Interviewer: The target is a PARP catalytic domain-containing protein from Gammaproteobacteria.

Target sequence: MKKNYHGSTPGAIDTIHSGNIDWTLGGGELGRGFYTTPDIWVASKASWNCDKEEDVTVVELVVANVDYVRLHQEVFDLHYAQLEREKIKKLQGNGPREYAYYFFDVIQSPIVGKERYNINLQHKWQSDRAQDLLNSNKVTRSIK

Starting minibinder: MTEEEERALRAAKRRARAEILGILRRRARAEGPDAEREFAEAAARGRVPALGPLSPEEKEEYERIRRRSDEDVDRLVREMR

In silico complex, binder last:
Amino acid sequence: MKKNYHGSTPGAIDTIHSGNIDWTLGGGELGRGFYTTPDIWVASKASWNCDKEEDVTVVELVVANVDYVRLHQEVFDLHYAQLEREKIKKLQGNGPREYAYYFFDVIQSPIVGKERYNINLQHKWQSDRAQDLLNSNKVTRSIK
Amino acid sequence: MTEEEERALRAAKRRARAEILGILRRRARAEGPDAEREFAEAAARGRVPALGPLSPEEKEEYERIRRRSDEDVDRLVREMR
């Protein structure tokens, strides 16, 4: 079983909890996608772009290994993730927002936006197949 | 899941990845020396480079590869039950 966490506003978390994830509305340091982390503490800090921590709600998504292995994963090491982040930052216009690894359902990467979190991981879910799994009855979604 | 089952799943995914790399190699050759160098660097590390938008032909080929791979993976998982 893989436990993954996403922290956001209560309204956004209610949408996610009800099985209405839309990966194309998401975003993060590796481009467009729905971002989670196995570290609940990191998810609870997701409001660093928000004014107050008390506005953050966390949802847990439990994914069975048998369902996860149906997806195409790519795994970045720290060095590669840092290089990709620098490449993305240099893109013009909405390039950073639209950056996608079209051939993978999930990118597993160190967090690279802040050095103190380089030991923590993130998952970027970036396909309809990944989204359909996360929204399905096979995945248990729980507000924490 | 056994080690043998895990290896079979990884092999099926690697076949799809190799075919997708074929699309990227052809794109890189068409774009020129800088793209070829970036492709070669990524491939040497066992990576699939990120791309901009695929052409309609590239997207159709990509979708065929993914459909076959997804079917193969789903079949393999069913056989584990």

Designer: All structures and binding effects here are computed predictions that only experiments could confirm.

Interviewer: What does the first step, Lys13→Asn + Gly52→Arg, do to the binder?

Designer: In the first helix, Lys13 hydrogen-bonds to the target's Gln73 and the backbone of its Val69 and Leu71, and rests against its His72. Loop residue Gly52 grazes target Tyr102. The pair is predicted to impair binding, so the starting design remains our template. The shorter Asn13 bonds to target Val69 and His72 but misses Leu71 and Gln73, while Arg52 adds no firm contact. Either mutation could be responsible.

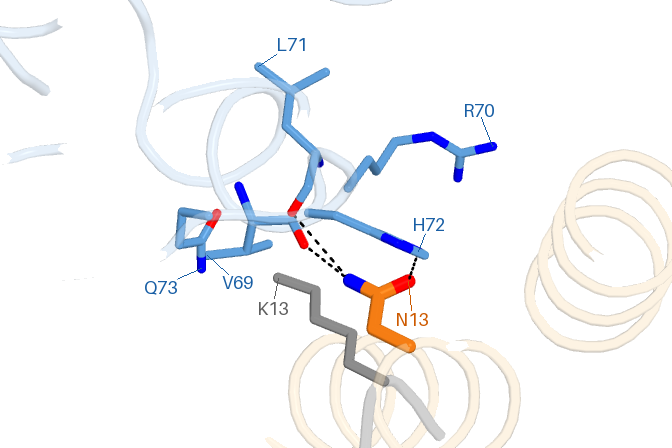
Lys13→Asn, with the old side chain gray, the new one orange, and target residues including Val69, His72 and Gln73 blue. In every panel, a dashed line is a polar contact in that particular model; the text follows the consensus of the predictions, so the two can differ.

Interviewer: What about Gly46→Lys + Arg66→Tyr?

Designer: Gly46 has no steady partner, while Arg66, in the third helix, touches target His72 and forms a salt bridge with Asp105. Predicted binding is weaker. Lys46 finds no partner, and Tyr66 meets target His72, Arg129 and the Phe103 backbone. The missing charge opposite Asp105 may outweigh those contacts.

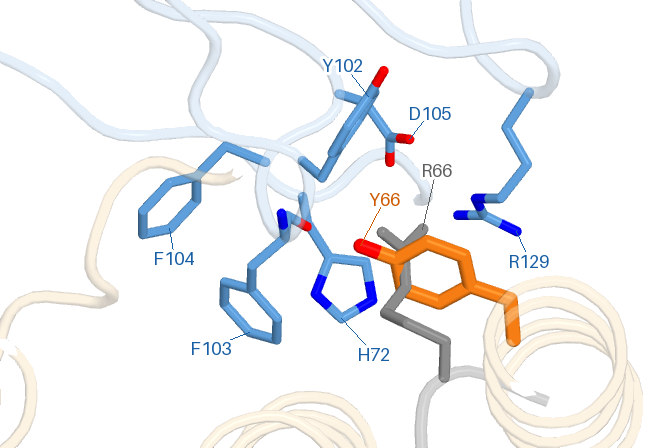
Arg66→Tyr near target His72, Phe103, Asp105 and Arg129.

Interviewer: And Lys13→Ser + Arg66→Gln + Asp70→Gln + Asp74→Ser?

Designer: Besides the contacts of Lys13 and Arg66, this involves Asp70, paired with target Arg129, and Asp74, paired with target Arg70 and Arg129. The variant underperforms badly in silico. It cannot be placed reliably on the target, perhaps because so many complementary charges vanish together.

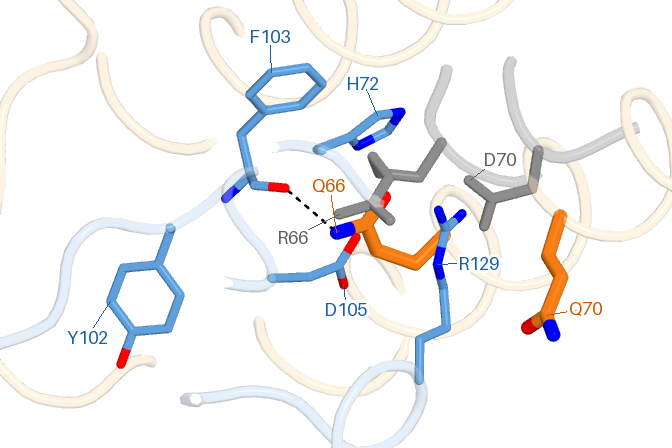
Arg66→Gln + Asp70→Gln near target His72, Asp105 and Arg129.

Interviewer: How does Arg47→Lys + Ala50→Leu fare?

Designer: Both sit in the binder's loop. Arg47 pairs with target Asp77 and contacts Tyr80 and the Val75 backbone, while Ala50 touches target Tyr99 and Tyr101. This is predicted to boost binding greatly, and it becomes the template. Lys47 switches its salt bridge to target Glu74. Leu50 additionally reaches target Ile88 and Ala100, and binder Leu51 gains a backbone-to-backbone hydrogen bond with Ala100. The larger hydrophobic side chain plausibly seats the loop better, though the two mutations' contributions cannot be separated.

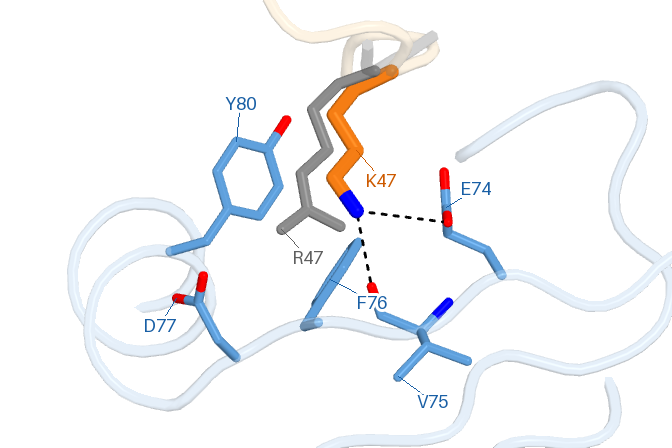
Arg47→Lys near target Glu74, Val75, Asp77 and Tyr80.

Interviewer: What follows from Lys47→Val + Asp74→Tyr?

Designer: Lys47 pairs with target Glu74, and Asp74 with target Arg70 and Arg129. Predicted binding is much weaker. Val47 still touches target Glu74 and Tyr80, and Tyr74 leans on target Arg70, but their salt bridges and the bond to target Val75 are gone. Packing alone seems a poor substitute.

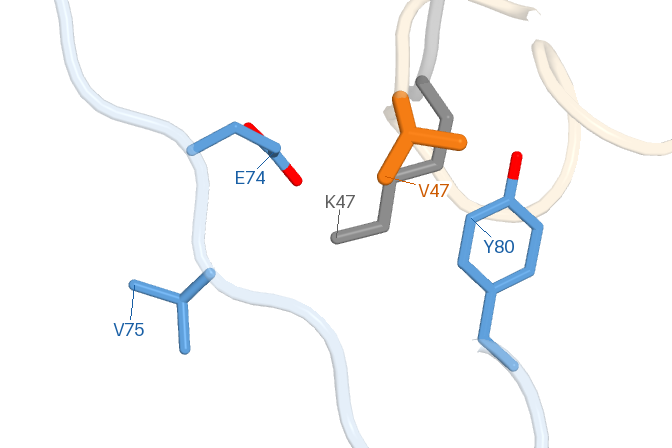
Lys47→Val near target Glu74, Val75 and Tyr80.

Interviewer: What about Ala16→Gly + Ile20→Val + Leu51→Val + Arg66→Lys?

Designer: Ala16 grazes target Phe103 and Ile20 presses against it. Leu51 contacts target Ala100 and Tyr102, and Arg66 engages target His72, Asp105 and the Phe103 backbone. The set is predicted to improve binding and becomes the template. Both valines preserve the earlier contacts. Lys66 keeps the Asp105 salt bridge, leaves His72, and lies against Phe103 instead of bonding to it. Smaller side chains may fit more closely around that ring, but no single mutation can take the credit.

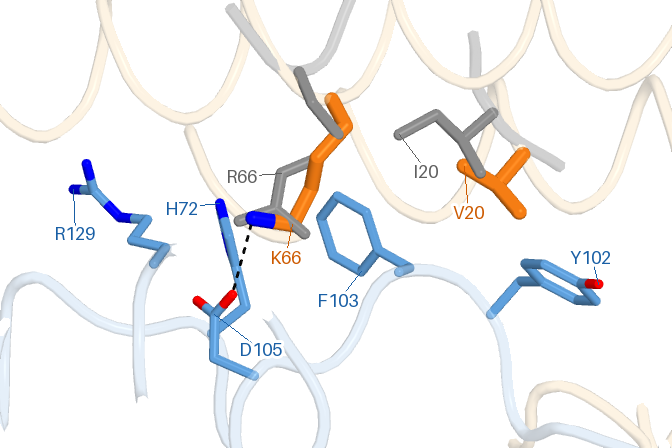
Arg66→Lys + Ile20→Val near target Phe103 and Asp105.

Interviewer: And Leu50→Pro + Val51→Leu + Lys66→Arg + Val73→Ile?

Designer: Leu50 spans target Ile88 and Tyr99 through Tyr101, Val73 touches target Arg70, and the other mutations reverse changes beside target Tyr102 and Asp105. This is expected to reduce affinity sharply. Pro50 retains only Tyr101, while the other positions keep their partners, making lost packing at position 50 the likeliest cause.

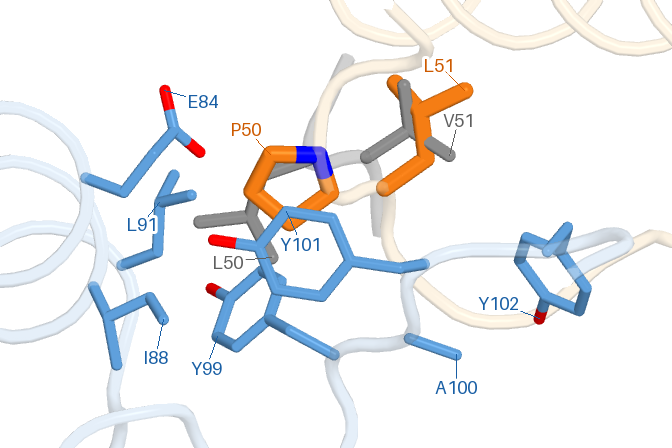
Leu50→Pro + Val51→Leu near target Ile88, Ala100, Tyr101 and Tyr102.

Interviewer: What does Val20→Ala + Leu50→Arg do?

Designer: Val20 sits against target Phe103, and Leu50 in the patch around target Ile88. The pair is predicted to diminish binding greatly. Ala20 still touches Phe103, but Arg50 meets only target Tyr99 and Tyr102, and binder Val51 loses its backbone bond. A charge probably suits this largely hydrophobic patch poorly.

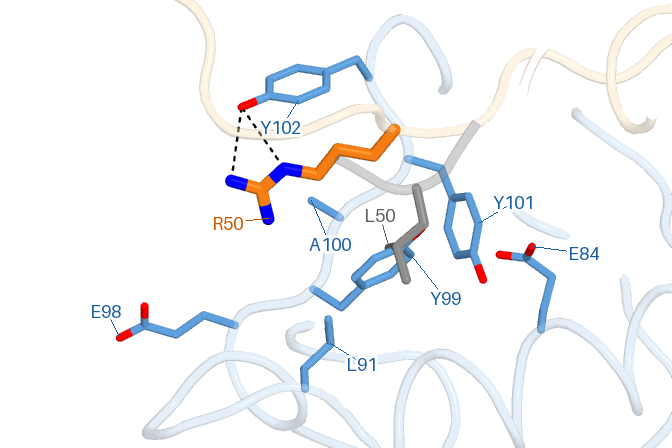
Leu50→Arg near target Tyr99, Ala100, Tyr101 and Tyr102.

Interviewer: How about Arg45→Met + Asp70→Glu?

Designer: Arg45, in the second helix, rests on target Tyr80. Asp70 bonds to target His72 and Arg129, near the like-charged Asp105. Predicted binding is essentially unchanged, and the template stays. Met45 keeps the Tyr80 contact. Glu70 touches Arg129 without the salt bridge or the His72 bond, suggesting that neither is essential.

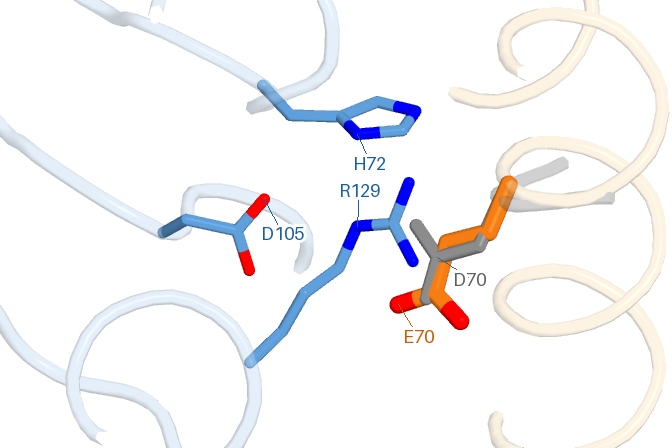
Asp70→Glu near target His72, Asp105 and Arg129.

Interviewer: And Lys13→Gly + Arg17→Lys?

Designer: Lys13 bonds to target Val69, Leu71 and Gln73, while Arg17 lies across target Phe103 and Phe104. The variant roughly matches the template in silico and is not kept. Lys17 preserves the packing, but Gly13 loses the hydrogen bonds. They appear dispensable here, so lost bonds alone may not explain the earlier result with Asn13.

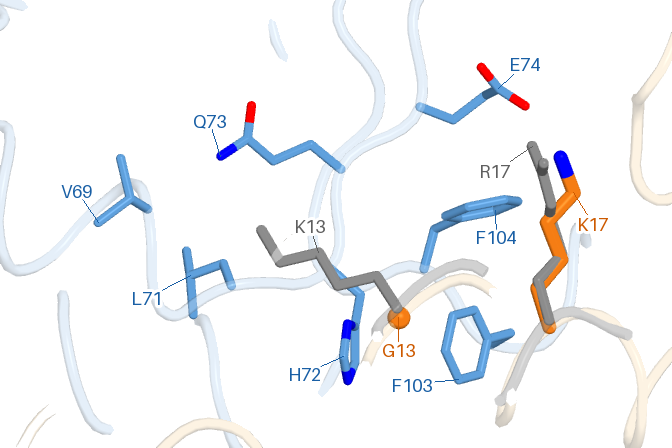
Lys13→Gly + Arg17→Lys near target Val69, His72, Phe103 and Phe104.

Interviewer: What happens with Lys13→Asn + Val48→Glu?

Designer: Lys13 makes those same bonds, and Val48 touches target Phe104. Predicted binding is far weaker. Asn13 bonds to target His72, and Glu48 to the backbone of target Tyr102 and Phe103, but binder Val51 loses its hold on Ala100 and Tyr102. Accommodating a charge among aromatic rings may displace the loop.

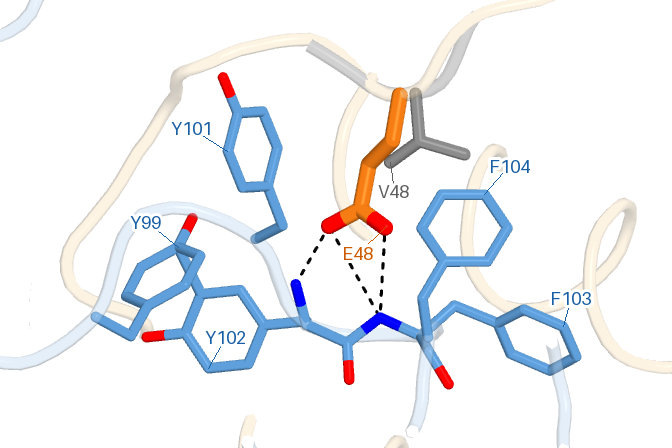
Val48→Glu near target Tyr101, Tyr102, Phe103 and Phe104.

Interviewer: What about Gly46→His + Leu54→Phe?

Designer: Gly46 skims target Glu74, and Leu54 rests on target Tyr102. Expected affinity is about the same, so the template stands. Both replacements reproduce those contacts, and their extra bulk apparently adds little.

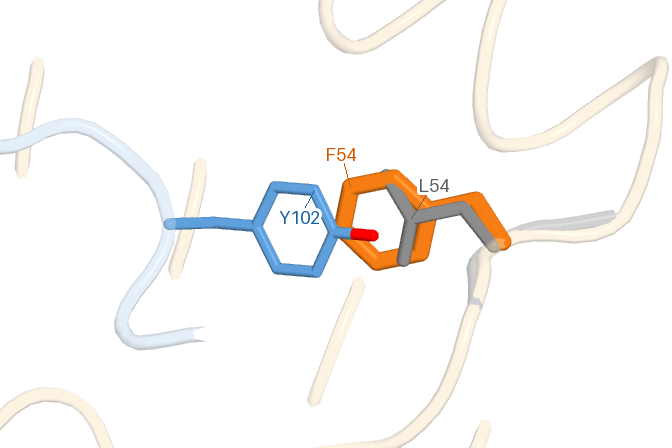
Leu54→Phe beside target Tyr102.

Interviewer: The next step is Leu9→Tyr + Gly52→Ser + Leu54→Ile + Asp70→Gly. How does it compare?

Designer: Leu9 touches target Val69, Gly52 and Leu54 lie by target Tyr102, and Asp70 engages target His72 and Arg129. The variant underperforms heavily in silico. Tyr9 keeps its partner, but Ser52 and Ile54 have none, and Gly70 only brushes His72. Binder Tyr62 also lets go of target Phe103, so several losses may add up.

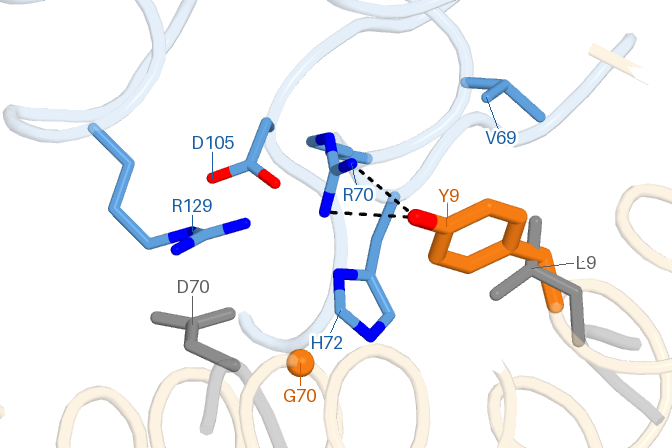
Asp70→Gly + Leu9→Tyr near target Val69, His72 and Arg129.

Interviewer: And Leu54→Val + Ser69→Met + Asp74→Ala + Val77→Arg?

Designer: Leu54 touches target Tyr102, and Ser69 bonds to target His72. Asp74 pairs with target Arg70 and Arg129, and Val77 rests on that Arg70. This is predicted to impair binding severely. Val54 and Met69 still make contact, but the His72 bond and Asp74's salt bridges disappear, while Arg77 brings a positive charge beside Arg70. The charge mismatch probably contributes.

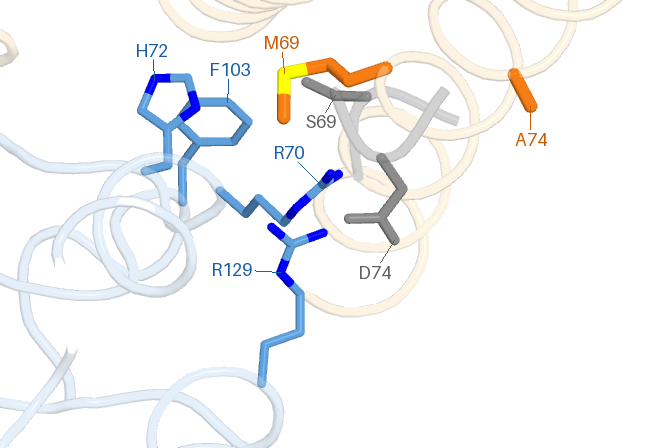
Ser69→Met + Asp74→Ala near target Arg70, His72, Phe103 and Arg129.

Interviewer: What comes of Arg45→Tyr + Ser55→Pro + Lys59→Arg + Asp70→Asn?

Designer: Arg45 touches target Tyr80, Asp70 engages target His72 and Arg129, and the others lack steady partners. Predicted binding holds level, and the template is retained. Tyr45 adds target His79 and Leu83, Pro55 stays free, and Arg59 grazes target Tyr102. Asn70 hydrogen-bonds to both His72 and Arg129, suggesting that a neutral polar group can serve there. The contacts do not explain why the wider footprint brings no gain.

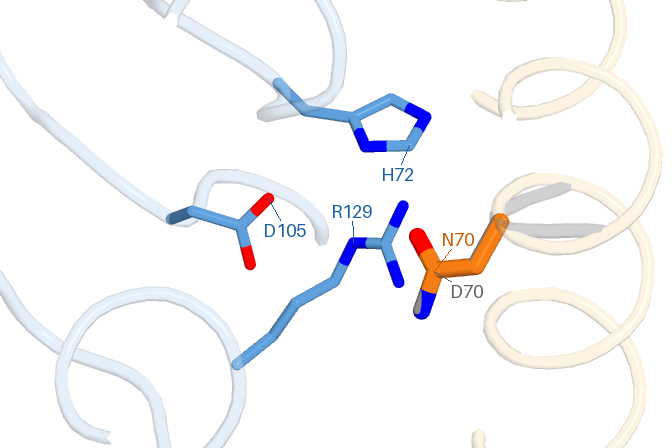
Asp70→Asn near target His72, Asp105 and Arg129.

Interviewer: How about Val20→Leu + Arg45→Lys + Leu54→Tyr + Ser69→Ala?

Designer: In that order, the old residues contact target Phe103, Tyr80, Tyr102 and His72. The set is expected to reduce affinity substantially. Leu20 now also reaches target Phe104, but binder Arg17 loses both phenylalanines, possibly through crowding. Lys45, Tyr54 and Ala69 each lose the partner just named, so the cause may be shared.

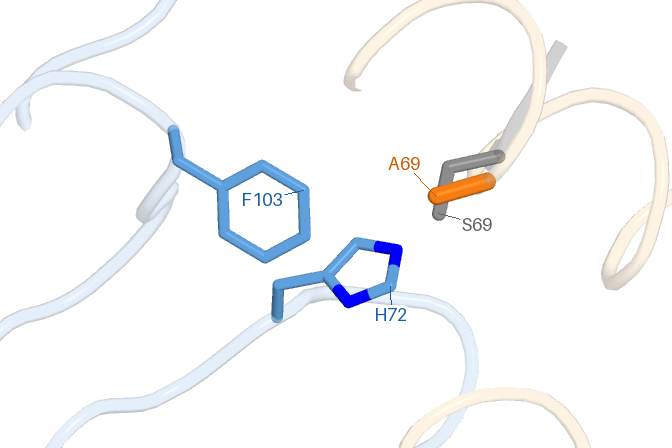
Ser69→Ala near target His72 and Phe103.

Interviewer: What does Lys47→Asn + Asp70→Gln do?

Designer: Lys47 bonds to target Glu74 and Val75, and Asp70 to target His72 and Arg129. Predicted binding is weaker. Asn47 trades the Glu74 salt bridge for a hydrogen bond and loses Val75, while Gln70 merely touches Arg129. Since similar losses are tolerated with Glu70, position 47 is the likelier cause.

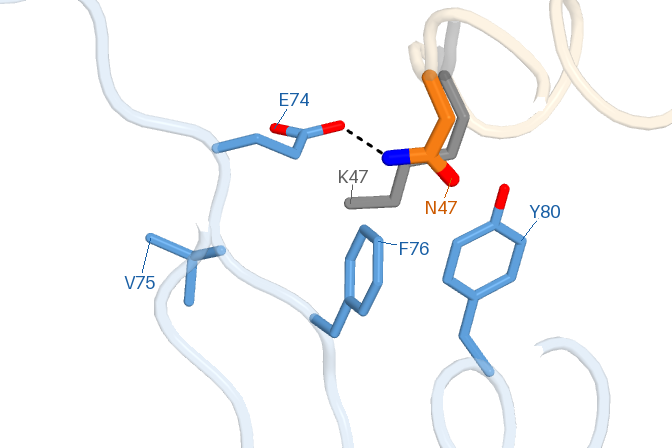
Lys47→Asn near target Glu74, Val75 and Tyr80.

Interviewer: And Tyr62→Val + Ser69→Tyr?

Designer: Tyr62 lies against target Tyr102 and Phe103 and bonds to the latter's backbone. Ser69 contacts target His72 and Phe103. The pair is predicted to diminish binding sharply. Val62 reaches only Tyr102, and Tyr69 scarcely meets His72. One side chain may be too short and the other too bulky.

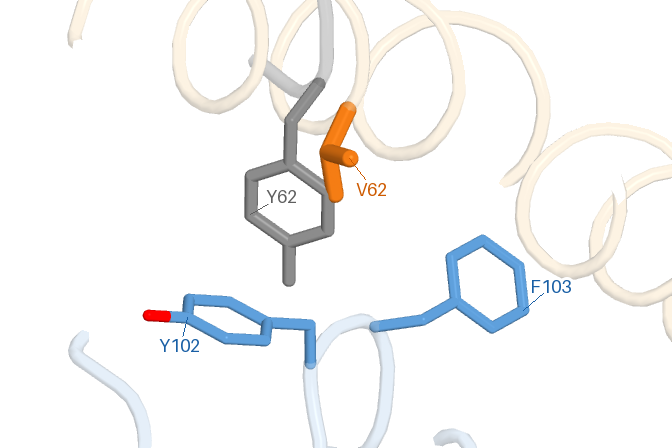
Tyr62→Val near target Tyr102 and Phe103.

Interviewer: What about Leu9→Trp + Lys13→Met + Pro49→Met + Gly52→Leu?

Designer: Leu9 and Lys13 contact the target's Val69 region, while Pro49 and Gly52 skim its Glu98 to Tyr102 stretch. The variant underperforms greatly in silico. No dependable bound arrangement emerges, so there are no new contacts to explain why.

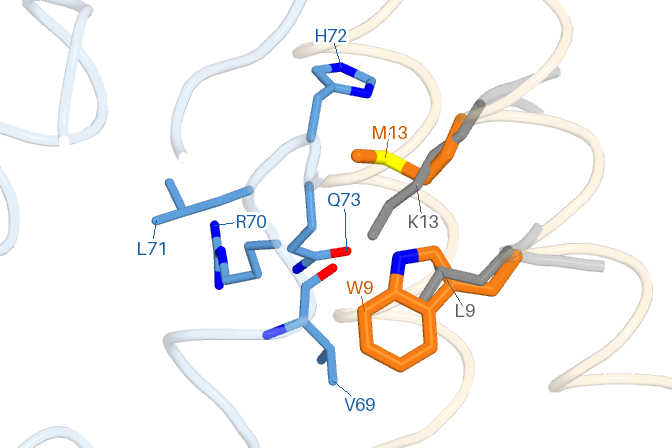
Lys13→Met + Leu9→Trp laid onto the template's pose, near target Val69, His72 and Gln73.

Interviewer: Which design comes out best overall?

Designer: The template carrying Ala16→Gly + Ile20→Val + Arg47→Lys + Ala50→Leu + Leu51→Val + Arg66→Lys. Its interface is modelled confidently, and its predicted binding is far stronger than the starting design's.

Final sequence: MTEEEERALRAAKRRGRAEVLGILRRRARAEGPDAEREFAEAAARGKVPLVGPLSPEEKEEYERIKRRSDEDVDRLVREMR

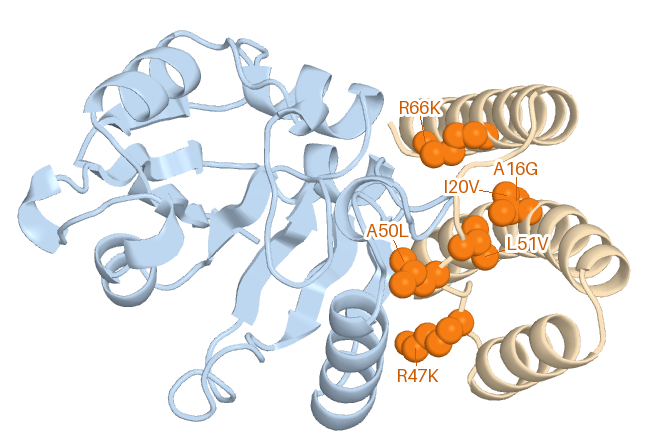
The final complex, with the target pale blue, the binder pale orange, and side chains that differ from the start as orange spheres.

Interviewer: What does this target want from a binder?

Designer: The predictions favor close packing around the target's aromatic stretch from Tyr99 to Phe104. The binder's loop supplies Leu50, which also reaches target Ile88, along with hydrophobic Val48, leucine or phenylalanine at 54, and a backbone bond from Val51. The binder's helices surround target Phe103 with Arg17, compact Val20, aromatic Tyr62 and small, polar Ser69.

Around that core, they favor complementary charges: binder Lys47 opposite target Glu74, binder Lys66 opposite target Asp105, and binder Asp74 opposite target Arg70 and Arg129. Binder positions 45 and 70 appear more forgiving, accepting methionine or tyrosine and glutamate or asparagine, respectively.

Because the mutations come in groups, each preference is an inference. Within that limit, the predictions argue against proline or arginine at binder position 50, an acid at 48, a small side chain at 62 combined with a large one at 69, and removing the charges at 47, 66 or 74.